Engineer: The site on this GNAT family acetyltransferase from Bacillota mixes greasy patches with charged side chains and glycine-rich backbone. A binder has to cover the grease without stranding polar groups away from water.

The target is: MFTLMTKKSAFEISQWTYPDIYSCYSFDGSSEIITELMNGEYFVDFDNENKIIGFICIGKSAQIPTLEKEIYIDETALDIGLGLNPALCGNGLGSKFLTDCISFVKQKFNASNYRLTVASFNQRAIKVYERIGFKYSMSVHHAISKHVFYIMLYTT

The starting 66-residue minibinder is: QARLFFVFFPVYYLDDDGNLRPHFFFYFFFPDDDDDDDDEEEEEELLDFLSILAEKSRQALAEARR

Predicted complex (target, then binder):
């Protein structure tokens, strides 16, 4: 069940940790993450036991800095971004979570198009997005890392 | 151990006007099943991406706090 981000949920999400060689990229409890999650563009999904499944963000929070200009100027497309609770990764829930996120966003926002920005090397996520109905639109370069990212569109 | 997972953390950069901007990176994995032999290459790319962002973020923070 999706609700607007709350300070309690933002604090819980800010404590998420990543395993193994990724642990150095875990949150360090910084106030910057709380401020971001509370900016009005984040929604949290709960299971039937009130445990956080993941979150979705919309709009500017879901965009990346690109080398190319004017990538996100089409205001009829709604940008979306997603985050799954790391404790649930590896349990087969990722595809269901993505499907539930898209259903929620379509019901709540009724946009003409939905837009995802995804790293080109994240082929597993790309395949799931394609299965849902997103299609490749163009490639961009992350302004900082220079890695290639894909812009994918879902048209209603 | 080749578990896929989601990475989300603040990355700082200086925009064209010299203002410090935060950006939060999202990377979503689907850790279902699979005995993917490709996980190692994807993991190498992700680590390269993350290391570049972390280094640039440290540089931007240091520059902004001079």
């Amino acid at each position: 069940m999706f609700t607007l981000m709350t300070k309690k949920s933002a604090f819980e999400i800010s404590q998420w940790t990543y395993p193994d060689i990724y642990s150095c990229y875990s949150f360090d409890g910084s106030s910057e993450i709380i401020t971001e999650l509370m900016n009005g563009e984040y929604f949290v999904d709960f299971d039937n036991e009130n445990k956080i499944i993941g979150f979705i963000c919309i709009g500017k929070s879901a965009q990346i800095p690109t080398l190319e200009k004017e990538i996100y100027i089409d205001e009829t497309a709604l940008d979306i971004g997603l985050g799954l609770n790391p404790a649930l990764c590896g349990n087969g829930l990722g595809s269901k979570f993505l499907t539930d996120c898209i259903s929620f966003v379509k019901q709540k926002f009724n946009a003409s198009n939905y837009r995802l920005t995804v790293a080109s090397f994240n082929q597993r996520a790309i395949k799931v997005y394609e299965r849902i109905g997103f299609k490749y639109s163009m490639s961009v370069h992350h302004a900082i890392s220079k890695h290639v990212f894909y812009i994918m569109l879902y048209t209603t | 151990q080749a578990r896929l997972f989601f990475v989300f953390f603040p990355v700082y950069y200086l925009d064209d006007d010299g203002n410090l901007r935060p950006h939060f990176f999202f990377y979503f994995f689907f850790p279902d099943d699979d005995d993917d032999d490709d996980d190692e290459e994807e993991e190498e790319e992700l680590l390269d991406f993350l290391s570049i962002l972390a280094e640039k973020s440290r540089q931007a923070l240091a520059e902004a706090r001079r």

Analyst: All structures and effects here come from a prediction model, and real binding may differ. Mutations are always in the binder, and each variant is compared with the parent, the best design so far.

Engineer: Does binding survive I52T+K56R intact?

Analyst: Yes, it is predicted intact. These helix positions still touch target S145 and I144 respectively, and the parent stays.

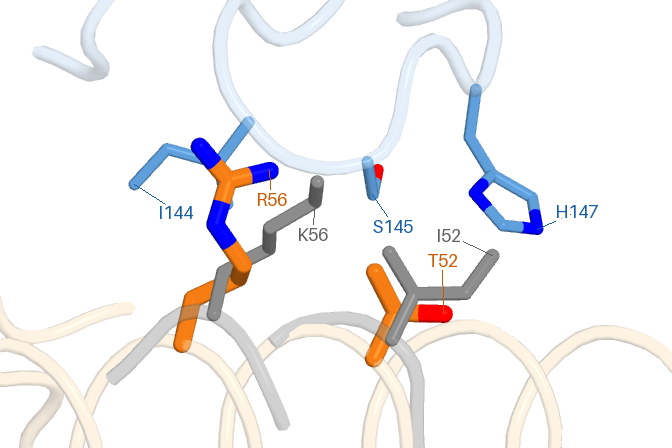
I52T+K56R near target I144 and S145, with old side chains gray, new ones orange and target residues blue. Throughout, dashed lines are the polar contacts of just the one model drawn; the text follows the consensus of the predictions, so the two can differ.

Engineer: Would F24E+F28I lose grip on the target?

Analyst: No, its modelled grip stays about the same. On the second strand, E24 trades target I33 and E36 for a hydrogen bond to H142, while I28 loses steady contact. The binder shifts, which may compensate.

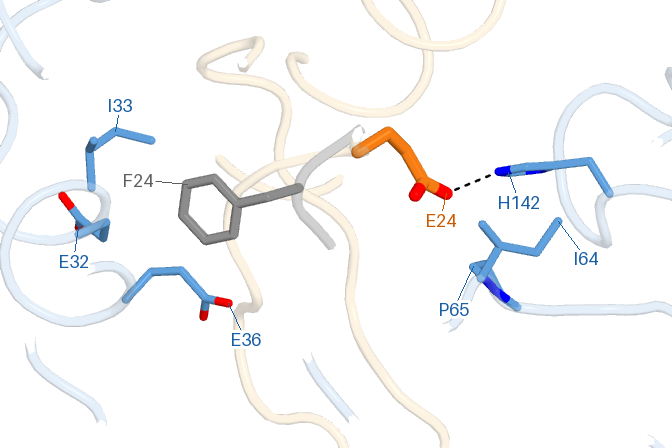
F24E with target I33, E36 and H142.

Engineer: Is F9L+F28L+F49M bad news for binding?

Analyst: Neither good nor bad, by prediction. L9 still meets target Y25, L28 keeps the backbone hydrogen bond to target N122, and M49 retains target F121, H147 and F149. Smaller hydrophobic residues seem sufficient despite some lost packing.

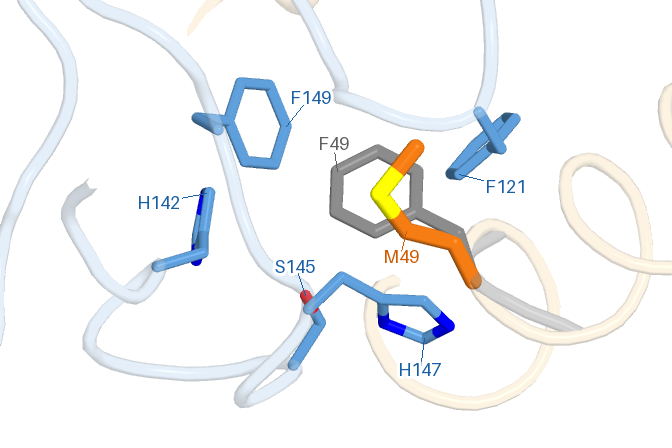
F49M with target F121, H147 and F149.

Engineer: Would L50F+I52N bind less well than the parent?

Analyst: Yes, it is expected to. The parent's helix rests L50 against target Y22 and Y25, and I52 against S145. Phenylalanine might crowd the tyrosines, but the variant cannot be placed reliably, so the cause is uncertain.

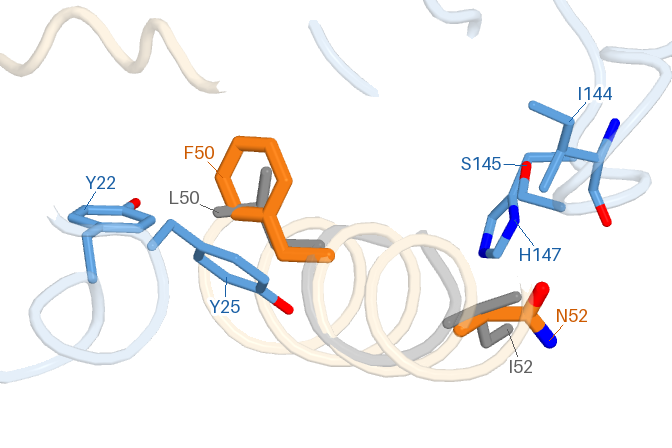
L50F+I52N with target Y22, Y25 and S145.

Engineer: What's F49M+A54R likely to do to binding?

Analyst: Enhance it, the model predicts, so this becomes the parent. M49 keeps target F121, H147 and F149. Where A54 only grazes target Y25, the longer R54 lies against C24 and Y25 and hydrogen-bonds to the C24 backbone. That reach may explain the gain, though neither mutation is isolated.

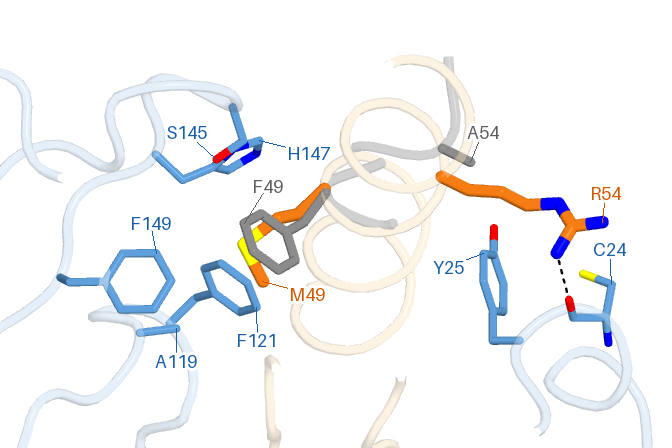
F49M+A54R with target C24, Y25, F121 and F149.

Engineer: Does L4I+D39E make this a weaker binder?

Analyst: Not weaker, just equivalent in the prediction. Loop residue I4 preserves the backbone hydrogen bond to target G90, and helix residue E39 the salt bridge to target R124.

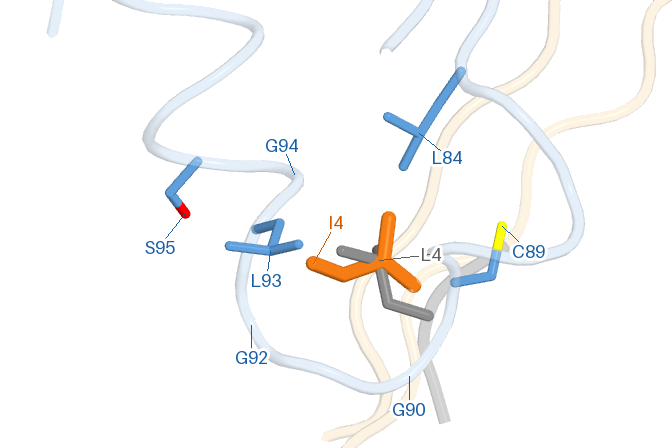
L4I with target G90, G92 and G94.

Engineer: Does binding survive P22R+E42Q intact?

Analyst: Yes, and it is predicted to improve, so both carry forward. Unlike proline, R22 reaches from the second strand to form salt bridges with target E32 and E36. In the helix, Q42 stays on target F121 and adds a hydrogen bond to the Q123 backbone, plausibly because an amide can donate one. Either could help.

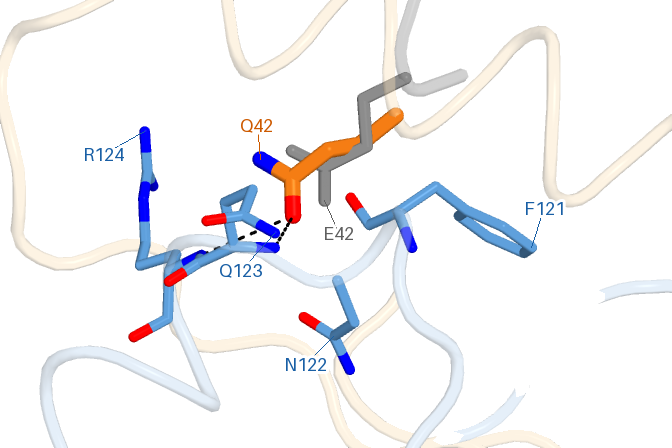
E42Q with target F121 and Q123.

Engineer: Would V7Y+Y27F+D35T lose grip?

Analyst: No, the computed grip is much the same. Y7 finds no steady partner, F27 keeps target F121 and N122 without its hydroxyl and adds A119, and T35 loses a backbone hydrogen bond to target R124.

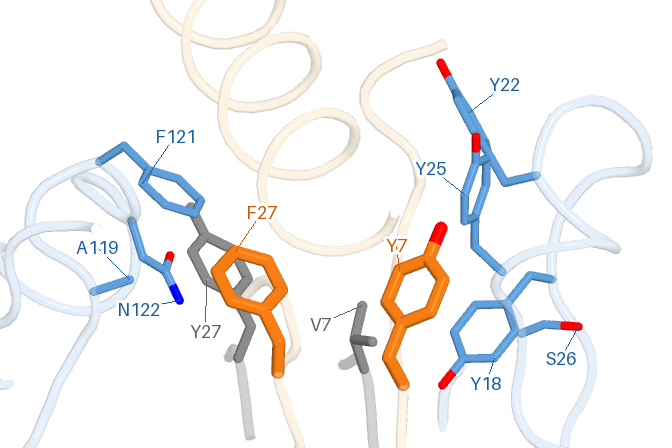
V7Y+Y27F with target Y18, F121 and N122.

Engineer: Is F24M+F30D bad news?

Analyst: Neither good nor bad for predicted binding. M24 keeps target E36. Loop residue D30 gives up broad packing, including target L98, V128 and Y129, and hydrogen-bonds to the G94 backbone. The contacts don't explain why that costs so little.

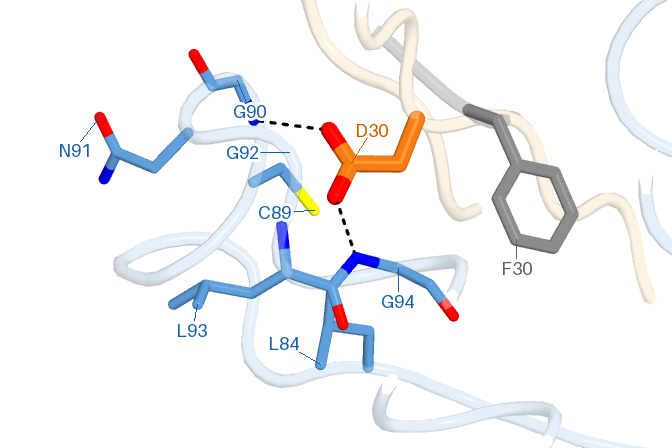
F30D with target G92, L93 and G94.

Engineer: Would F26V+D32Y+R54V bind less well than the parent?

Analyst: No, about as well, as modelled. V26 loses target Y42, F55 and C57, Y32 only brushes the target's glycine-rich loop, and V54 keeps target C24. The binder repositions, and new first-strand contacts may offset the losses.

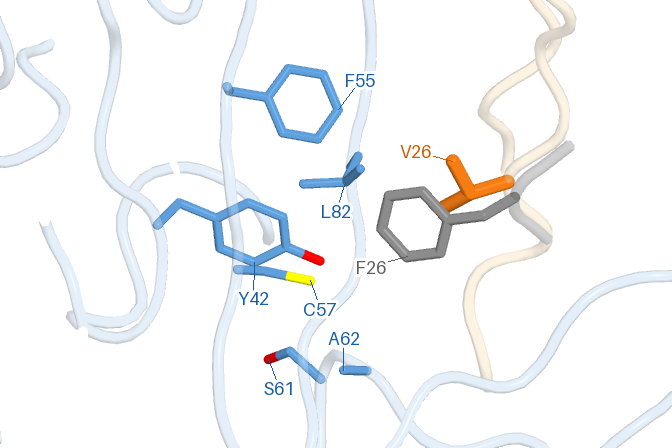
F26V with target Y42, F55 and C57.

Engineer: What's D39W+M49D likely to do to binding?

Analyst: Diminish it, by prediction, so the parent stays. W39 forfeits the salt bridge to target R124. D49 hydrogen-bonds to target S145 but loses F149 and puts a charge beside F121, where shedding water is probably costly. Either mutation could be responsible.

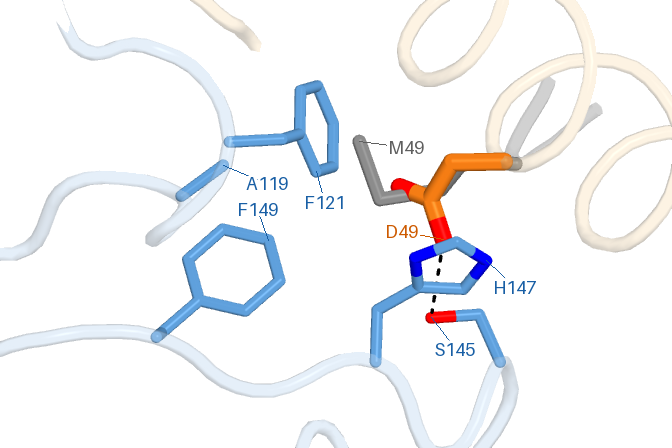
M49D with target F121, S145 and F149.

Engineer: Does R22H+M49S make a weaker binder?

Analyst: Yes, a far weaker one in the prediction, with no dependable bound arrangement. Shorter, mostly neutral histidine presumably cannot replace R22's salt bridges to target E32 and E36, while serine offers little to the target aromatics around M49. Their shares can't be separated.

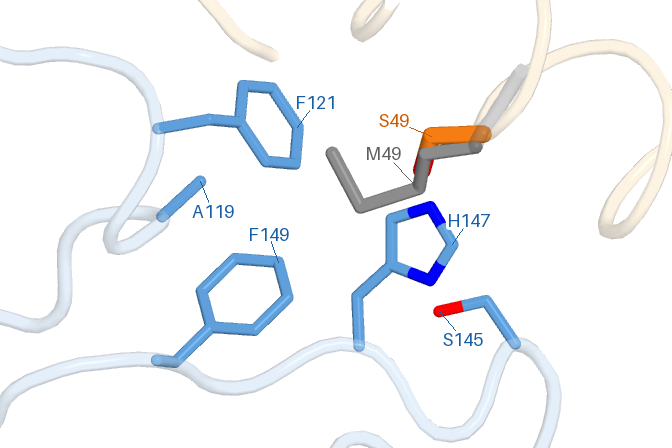
M49S with target F121, H147 and F149.

Engineer: Does binding survive F24A+D32S intact?

Analyst: Yes, it is expected to hold. A24 largely withdraws from target I33 and E36, while S32 gains a hydrogen bond to target R124. Once more, the ring at binder position 24 looks dispensable.

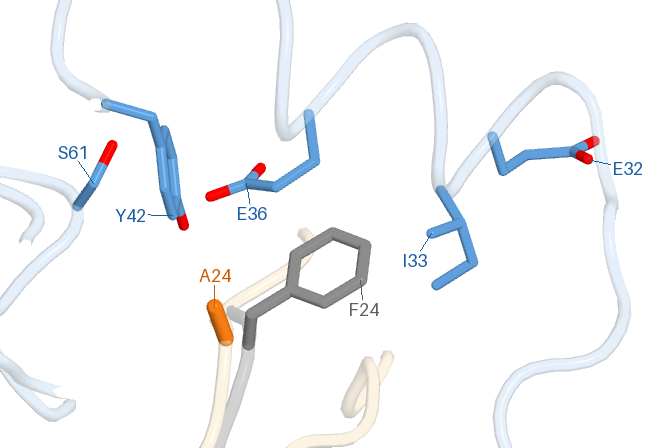
F24A with target I33 and E36.

Engineer: Would R3W+D32S lose grip?

Analyst: No, its predicted grip is about level. Both sit in loops: W3 settles on target P19, whereas R3 skims C89, and S32 this time hardly reaches target R124.

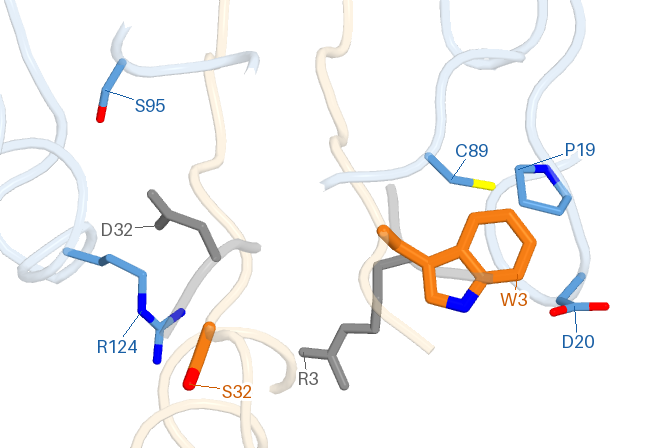
R3W+D32S with target P19, C89 and R124.

Engineer: Is F26R+F28L bad news?

Analyst: No, it's good news for modelled binding, and this becomes the parent. R26 still lies against target F55 and C57 and adds hydrogen bonds to the S61 and A62 backbone. L28 keeps target L82, L84 and N122. Arginine's greasy stem and polar tip may suit this mixed pocket, although the gain belongs to the pair.

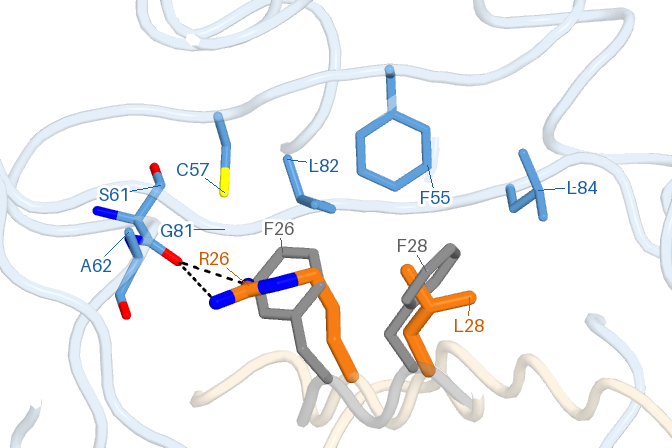
F26R+F28L with target F55, S61, A62 and L82.

Engineer: Would L28R+L50Y+R54Q bind less well than the parent?

Analyst: Yes, less well by prediction, so it is dropped. R28 keeps the backbone bond to target N122, but loses L84 and brings charge against L82. Y50 loses target Y25, and Q54 has no steady contact. Any of these could contribute.

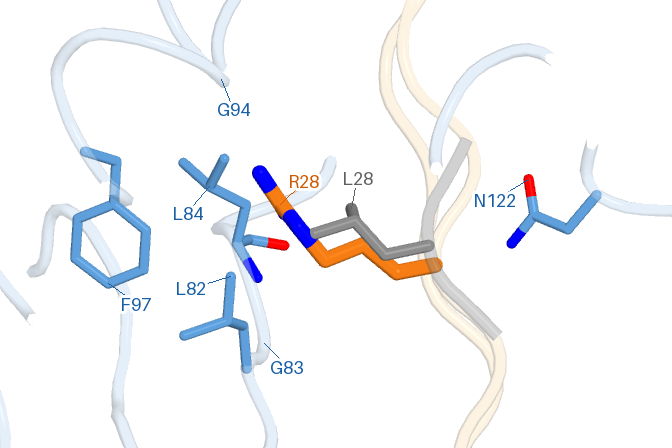
L28R with target L82, L84 and N122.

Engineer: What's A2P+L4I+F8L likely to do to binding?

Analyst: Enhance it, the model suggests, and all three are kept. P2 stays off the target, while I4 gains target Y18. On the first strand, L8 gives up target F27, Y42 and F55, sits against I33 and L37, and swaps a backbone hydrogen bond to Y18 for bonds to T17 and Y22. The strand may seat better, but no single mutation can take credit.

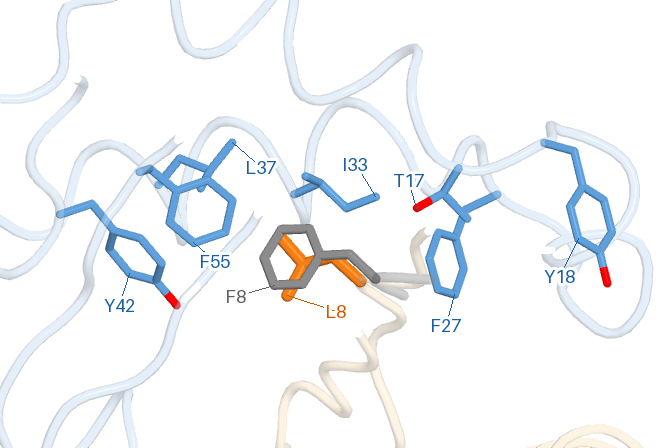
F8L with target T17, I33 and L37.

Engineer: Which design is best overall?

Analyst: The one carrying A2P+L4I+F8L+P22R+F26R+F28L+E42Q+F49M+A54R, which is predicted to bind far better than the start.

Its sequence is: QPRIFFVLFPVYYLDDDGNLRRHFFRYLFFPDDDDDDDDEEQEEELLDMLSILREKSRQALAEARR

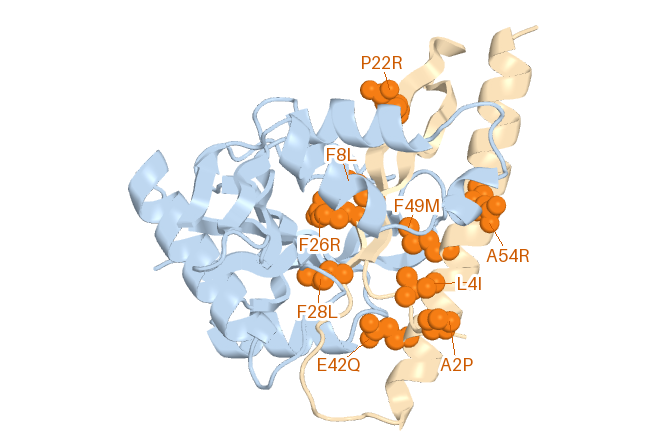
The final complex, with the target pale blue, the binder pale orange and side chains that differ from the start as orange spheres.

Engineer: What does this target want from a binder?

Analyst: The predictions favor hydrophobic side chains, not necessarily aromatic, on its greasy patches: binder L8 on target I33 and L37, binder L28 on target L82 and L84, and methionine or phenylalanine at binder position 49 against target F121 and F149.

They also favor long polar side chains with partners to reach. Binder R22 pairs with target E32, and an acid at binder position 39 with target R124. Binder R26, Q42 and R54 hydrogen-bond to target backbone, though a variant with valine at 26 and 54 holds level. Binder positions 24, 30 and 32 tolerate quite different residues.

Because the mutations come in groups, the warnings are inferences. The predictions lean against small polar residues at binder position 49, charge at 28, aromatic bulk at 50, and giving up the salt bridges at 22 and 39.